The nanobody covered a largely helical surface of a HEAT repeat domain-containing protein from Methanomicrobiales, where exposed tryptophans, methionines and isoleucines lay among polar and charged side chains. All structures and outcomes described here were predicted by computer, and none was tested experimentally.

Target sequence: MSYMDIENLSMDELLKLLRHREIEIRWRAARALGSCGGDAVNPLIARLYDDDQNVRMLSIWSLGRIGDKRAIGPISRALHDPDTMIQIASEGALSRLRRS

Starting nanobody: QVQLVESGGGSVQAGGSLRLSCAASGSTFSNFIKAWFRQAPGKGREGVAVIFPDGTSFDAVKGRFTISQDNAKNTLYLQMNSLKPEDTAMYYCAAEGPPVWGYGGSIEDNMAYWGQGTQVTVSS

In silico complex, binder last:
């Protein structure tokens, strides 16, 4: 996969890239998903249960960027994630979601 | 390969401020998720602040700490204000790296690059 057109990939392809081995590609996928509208919300909420903590972290970031309040409940549960970095990201995303 | 070196730790009285620096060498880490962790005596290590590549950042201490980056200098910072004795800890900068196998742990477990730590001591 060339890095040049990641932002034009389908939502399913972008979601798969959240676990890509290259950090730049993972980040660009998360940024692209965060610029999607409400269509990305439910797929990203499903990724909050992913075994990969990087996928969970990036999904929380993307949901906070989208700003759709459907994510508030699911992200509120992530406040109880044993990973303190997931907790921090979840608090930040909730703060953004409650303001929008 | 990225090597991280912290500096800026020291002793300060409660209410004071410190600025920690984390200089990276070997390669640029601008596209990495980067973080500061801390470990107080007798406690587990915990995340304190995280910054995403676009500069979006969060902290665990109600805005008292601000993580920032200077990509031109390949350096990460932690501005620590309104310090309290409970902030006394060894502070570590960390950055994610390429995945090497499946992940089954925390974000901390997936940080590939760690500094040696710098001690912050806050007296009352």
């Amino acid at each position: 996969m060339s890095y040049m057109d990641i932002e034009n990939l389908s939502m399913d392809e972008l979601l798969k890239l959240l676990r890509h081995r290259e950090i730049e590609i993972r980040w660009r996928a998360a940024r692209a998903l965060g610029s999607c509208g409400g269509d990305a919300v439910n797929p990203l909420i499903a990724r909050l249960y992913d075994d990969d903590q990087n996928v969970r972290m990036l999904s929380i970031w993307s949901l906070g960027r989208i700003g759709d309040k459907r994510a508030i409940g699911p992200i509120s549960r992530a406040l109880h994630d044993p990973d303190t970095m997931i907790q921090i990201a979840s608090e930040g995303a909730l703060s953004r979601l409650r303001r929008s | 390969q990225v090597q991280l070196v912290e500096s800026g730790g020291g002793s300060v009285q409660a209410g004071g401020s410190l600025r920690l620096s984390c200089a990276a060498s070997g390669s640029t880490f601008s596209n990495f998720i980067k973080a500061w962790f801390r470990q107080a005596p007798g406690k587990g290590r915990e995340g304190v602040a995280v910054i995403f590549p676009d500069g979006t950042s969060f902290d665990a201490v109600k805005g008292r700490f601000t993580i920032s980056q200077d990509n031109a200098k390949n350096t990460l910072y932690l501005q620590m204000n309104s310090l309290k004795p409970e902030d006394t800890a060894m502070y570590y900068c960390a950055a994610e790296g390429p995945p090497v196998w499946g992940y089954g742990g925390s974000i901390e477990d997936n940080m590939a690059y760690w500094g040696q730590g710098t001690q912050v001591t806050v007296s009352s």

Residues are numbered sequentially along each chain, not by an antibody scheme, and belong to the nanobody unless marked as the target's. Initially, CDR1 lay against target I23, E24 and M85, CDR2 reached across target W27, M57 and W61, and CDR3 met target R26, Q53 and D83, among others. Each design was built from and compared with the working design, the best so far.

## Design 1: N31E

N31E in CDR1 was predicted to impair binding. N31 had rested against target E24, and the variant could not be placed reliably, perhaps because the neighbouring negative charges repelled each other.

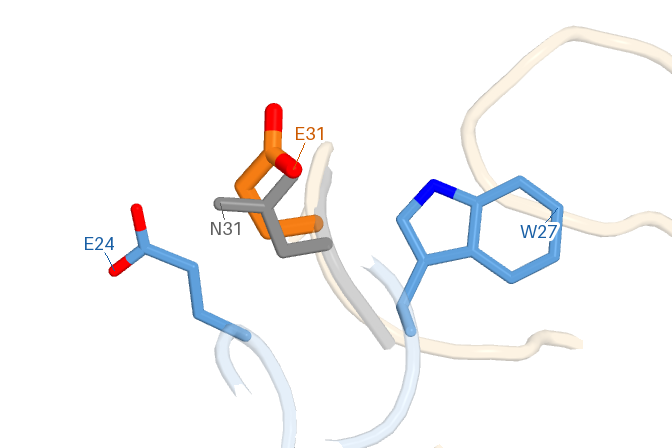
N31E beside target E24 and W27, with the old side chain gray, the new one orange and target residues blue. Each close-up shows one of several predicted models, with close polar atoms joined by dashes; the discussion ignores those that don't recur across predictions.

## Design 2: D54I

With D54I in CDR2, predicted binding was weaker. D54 had touched target W27. Isoleucine might seem a natural partner for that ring, but no dependable binding mode emerged, suggesting that the site preferred aspartate's charge or shape.

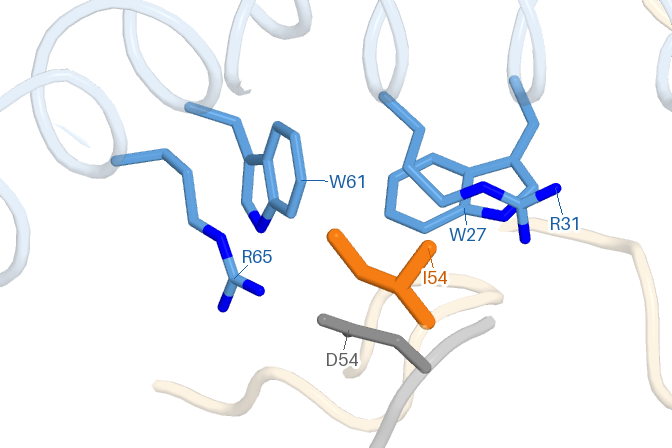
D54I, overlaid on the earlier pose, near target W27, R31, W61 and R65.

## Design 3: N110W

N110W in CDR3 made a poorer predicted binder. N110 had hydrogen-bonded to target Q53, whereas the variant's placement was uncertain. Tryptophan may have been too bulky here.

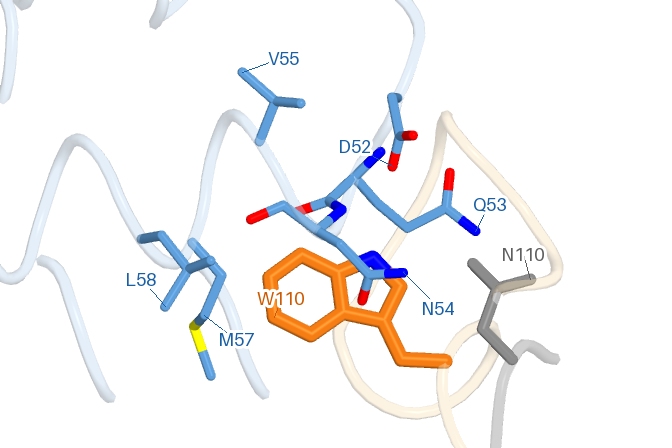
N110W, overlaid on the earlier pose, near target Q53, N54 and M57.

## Design 4: N31G/E96K

N31G/E96K was predicted to diminish binding. N31 had met target E24, while E96 in CDR3 had touched target I23 and formed a salt bridge with target R26. No convincing pose remained. Lysine may have repelled the arginine, although neither mutation was tested alone.

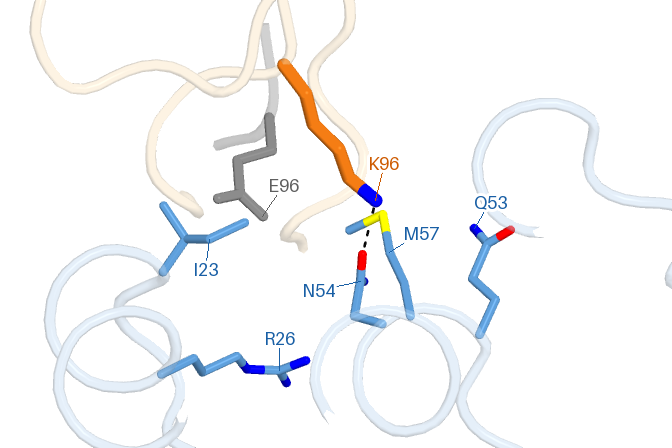
E96K near target I23, R26 and N54.

## Design 5: I33F

I33F in CDR1 was predicted to improve binding and gave the new working design. Isoleucine had only grazed target M57 and L58; phenylalanine lay against target W27, M57 and M85, probably filling hydrophobic space.

Elsewhere, V50 reached target I88, D54 traded target W27 for a salt bridge with target R65, and E96 exchanged its bridge to target R26 for a hydrogen bond to target W27.

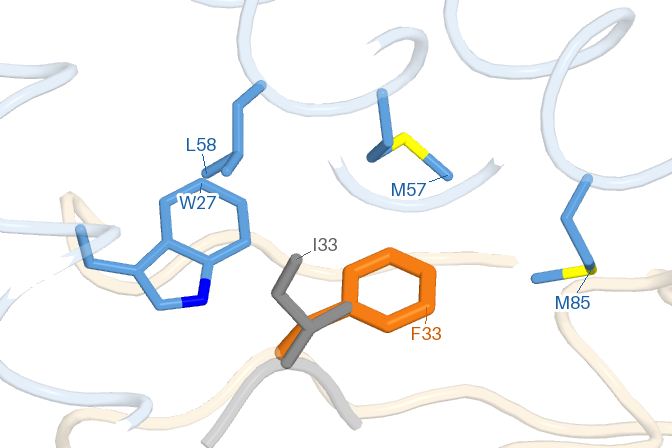
I33F among target W27, M57, L58 and M85.

## Design 6: F58Y/S106R

Predicted binding was stronger with F58Y/S106R, and both mutations were kept. In CDR2, Y58 retained contact with target G92 and extended to target R96, a plausible partner for a polar aromatic ring. In CDR3, R106 lost serine's backbone hydrogen bond to target Q53 and merely brushed the surface. Their contributions could not be separated.

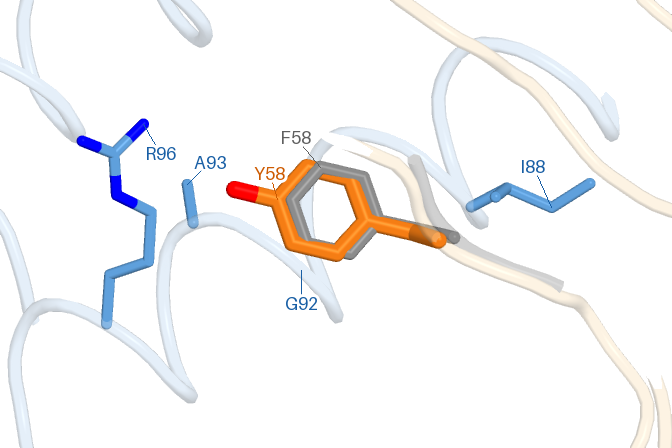
F58Y near target G92 and R96.

## Design 7: Y103T/I107V

The CDR3 pair Y103T/I107V was predicted to impair binding. T103 lost tyrosine's contact with target D52, while V107 lost target I86 and the backbone hydrogen bond to target D83. V50 also left target I88. The smaller side chains may have fitted less snugly, even though E96 regained its bridge to target R26 and P99 met target R21.

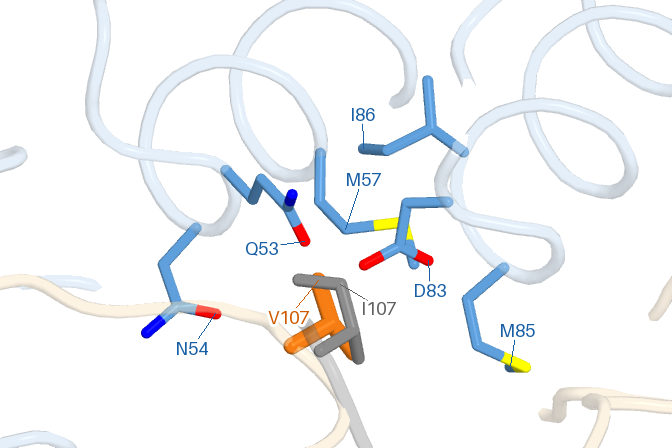
I107V near target D83, M85 and I86.

## Design 8: P98R/P99S/V100S/M111F

P98R/P99S/V100S/M111F produced a better predicted binder, and all these CDR3 mutations were carried forward. The old residues had made little target contact. R98 now formed a backbone-to-backbone hydrogen bond with target I23 and a salt bridge with target E24, while F111 settled against target M85. S99 and S100 only skimmed the surface.

Y58 also gained a hydrogen bond to the backbone of target G92, and F32 left target I23. Charge pairing and hydrophobic packing may both have helped, but no mutation was isolated.

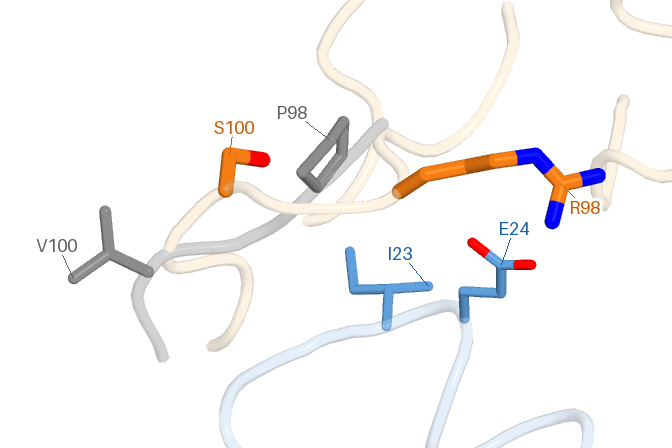
V100S and P98R near target I23 and E24, with the old binder overlaid on the new pose.

## Design 9: N31G/Y103T/I107V/N110S

N31G/Y103T/I107V/N110S left predicted binding about the same and was not adopted. N31 and Y103 now had little contact to lose, and V107 kept target I86 and the bond to target D83, possibly explaining the contrast with design 7. S110 lost asparagine's hydrogen bond to target N54, while framework E46 and G47 gained contacts with target T84.

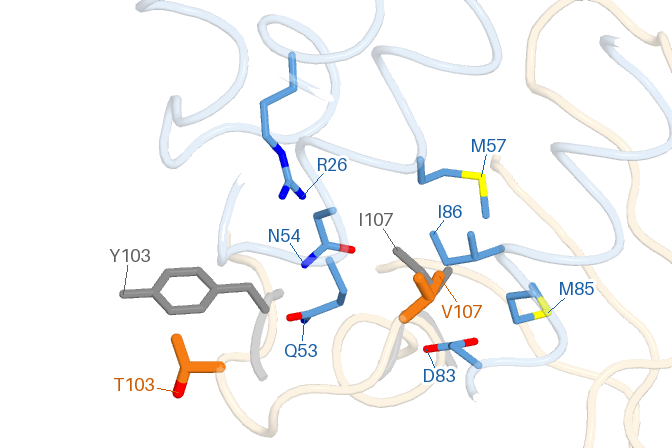
I107V and Y103T near target Q53, D83 and I86.

## Design 10: F52Y

F52Y in CDR2 was predicted to boost binding and joined the working design. Either ring contacted target W27, W61 and A89, while Y58 lost its contact with target R96. These contacts did not explain the benefit of the added hydroxyl.

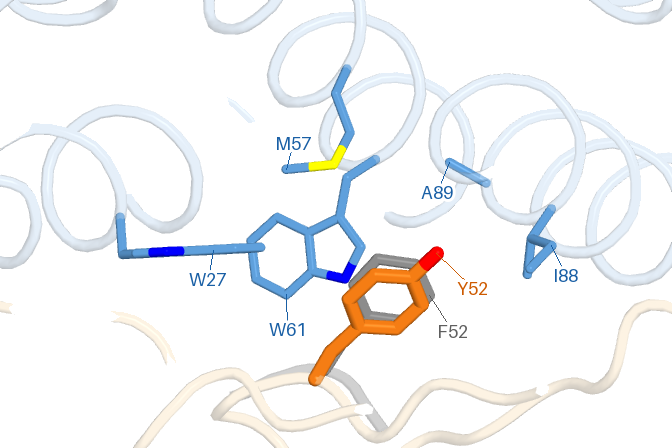
F52Y among target W27, W61 and A89.

## Design 11: G97L

G97L in CDR3 made a much poorer predicted binder. Both residues only grazed target I23, but F33 moved from target M57 and M85 to target I23 and L58, and V50 lost target I88. Glycine's small size or flexibility may have supported the surrounding packing.

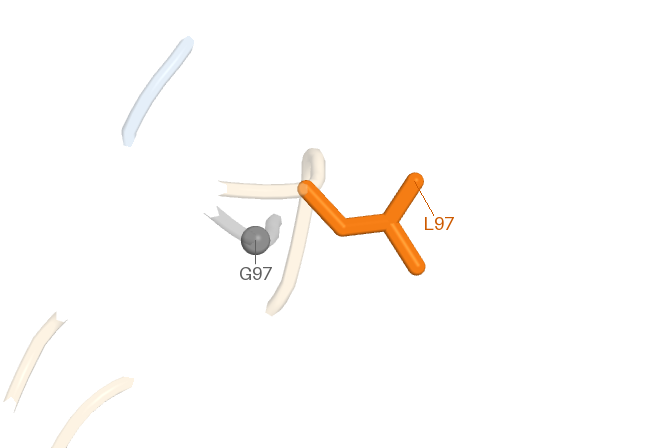
G97L, with no target residue close enough to be drawn.

## Design 12: S100T/Y103T

Predicted binding was essentially unchanged by S100T/Y103T, so the working design stayed. S100 had by now gained a backbone hydrogen bond with target R21 and contact with target I23; threonine only brushed them. Position 103 remained disengaged, and Y58 regained target R96, perhaps compensating.

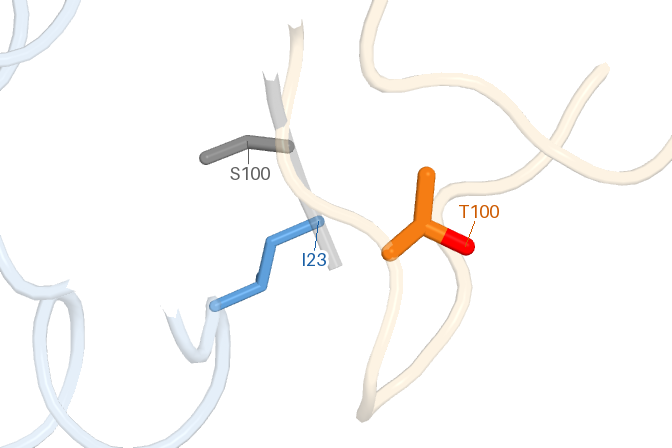
S100T near target I23, with the old binder overlaid on the new pose.

## Design 13: R106H

R106H made no appreciable difference to predicted binding and was set aside. Both side chains scarcely reached target Q53 and D83, suggesting a peripheral position.

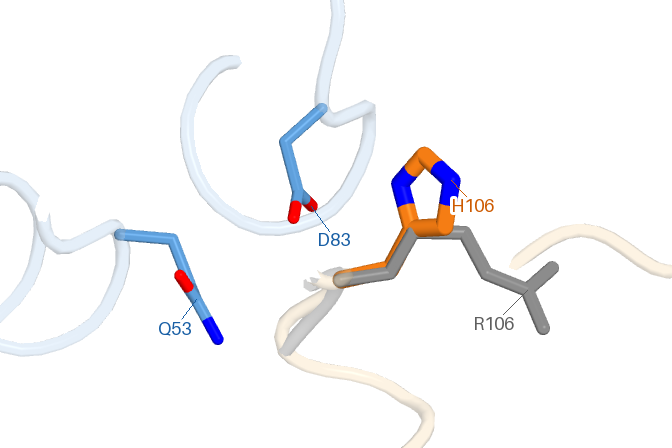
R106H beside target Q53 and D83.

## Design 14: Y58M/F111N

Y58M/F111N was predicted to diminish binding sharply. Y58 had covered target G92 and F111 had touched target M85; without these rings, no reliable pose was found. Lost aromatic packing was a likely cause, though either mutation could have dominated.

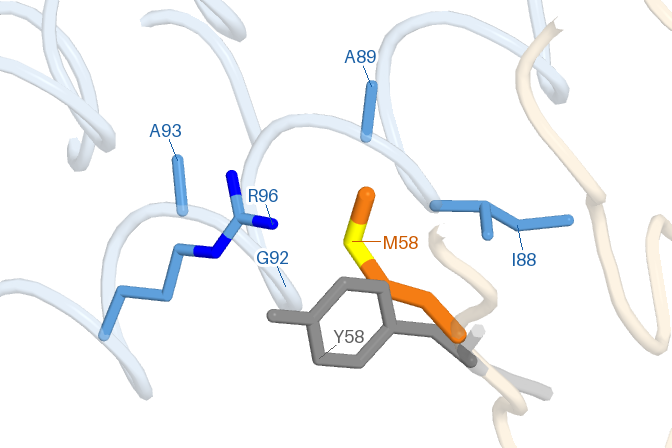
Y58M near target G92 and R96.

## Design 15: Y52W

With Y52W, predicted binding was far weaker. Tryptophan kept target W27 and W61 but exchanged target A89 for target M57 and L58. A site that accepted phenylalanine and preferred tyrosine seemed ill suited to the larger ring system.

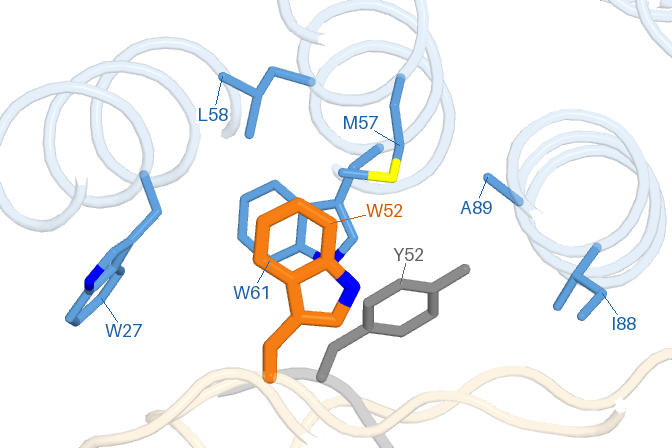
Y52W among target W27, M57, L58, W61 and A89.

## Design 16: Y103K

Y103K was predicted to leave binding much as it was and was not kept. Tyrosine had made no lasting contact, and lysine only approached target D51, D52 and Q53, forming no salt bridge despite the nearby acids.

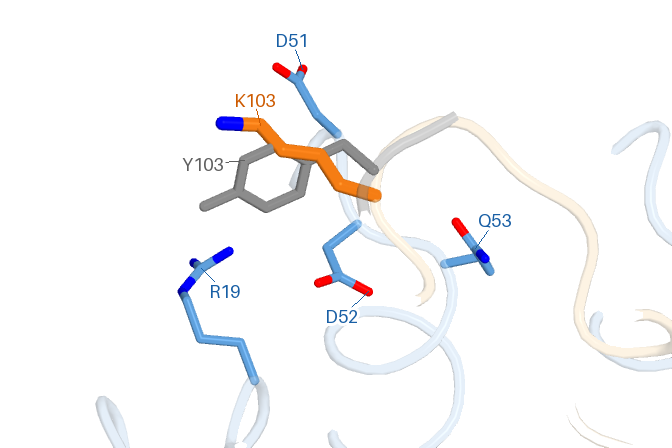
Y103K near target D51, D52 and Q53.

## Design 17: D54R

D54R was predicted to impair binding severely. Aspartate had touched target W61 and paired with target R65, whereas arginine found no stable partner, plausibly because of charge repulsion. The nanobody shifted, separating F33 from target M85, and V50 and A60 from target I88.

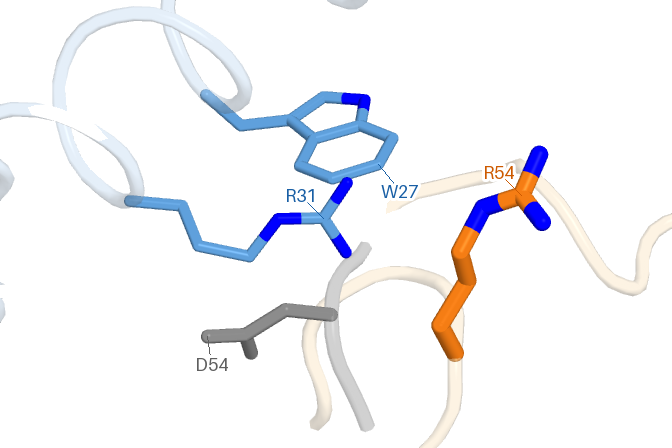
D54R near target W27 and R31, with the old binder overlaid on the new pose.

## Design 18: V50E

V50E in CDR2 gave a far poorer predicted binder. Like valine, glutamate lay against target M85 and I88, where burying a charge was probably costly. The pose moved, F33 lost target M85, and D54 left target W61 and R65 for target W27.

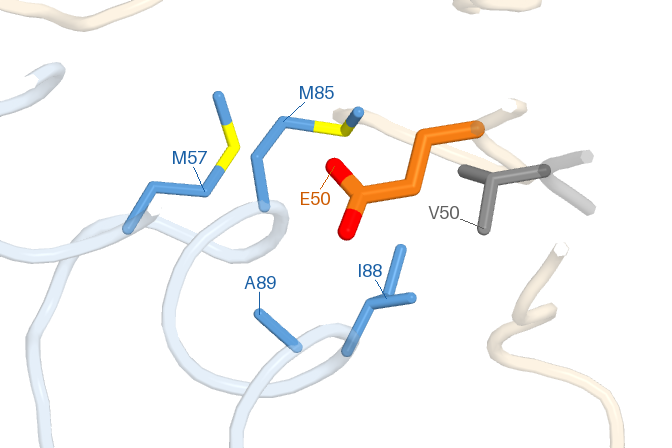
V50E near target M57, M85, I88 and A89.

## What the predictions favored

The best design combined I33F/F52Y/F58Y/P98R/P99S/V100S/S106R/M111F and was a far better predicted binder than the starting nanobody, with a confidently modelled interface.

Final nanobody: QVQLVESGGGSVQAGGSLRLSCAASGSTFSNFFKAWFRQAPGKGREGVAVIYPDGTSYDAVKGRFTISQDNAKNTLYLQMNSLKPEDTAMYYCAAEGRSSWGYGGRIEDNFAYWGQGTQVTVSS

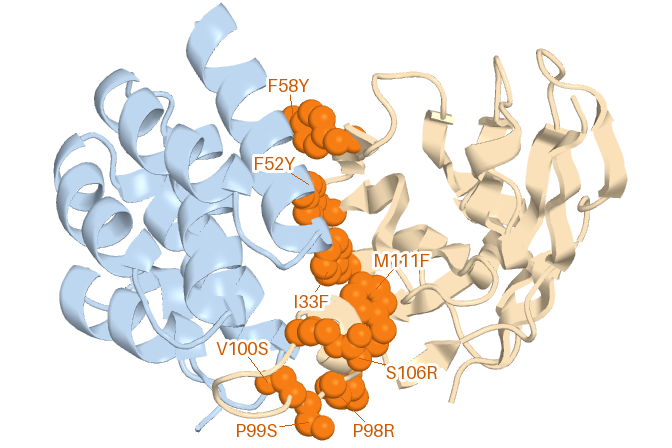
The final complex, with the target pale blue, the binder pale orange and side chains that differ from the start as orange spheres.

The predictions favored close hydrophobic packing over target W27, M57, W61, M85 and I88: phenylalanine at binder position 33, a small nonpolar residue at 50 and tyrosine at 52. I107 extended this packing, as did aromatic rings at 58 and 111, although those positions were only mutated alongside others.

Around that core, they favored complementary polar groups: D54 opposite target R65, E96 hydrogen-bonded to target W27 and, as part of a joint change, R98 opposite target E24. Positions 103 and 106 tolerated substitution in the final design. The changes to avoid were negative charge at 31 or 50, replacing the acid at 54 and possibly 96, a bulky residue in place of G97, tryptophan at 52 or 110, and removing the rings at 58 and 111 together.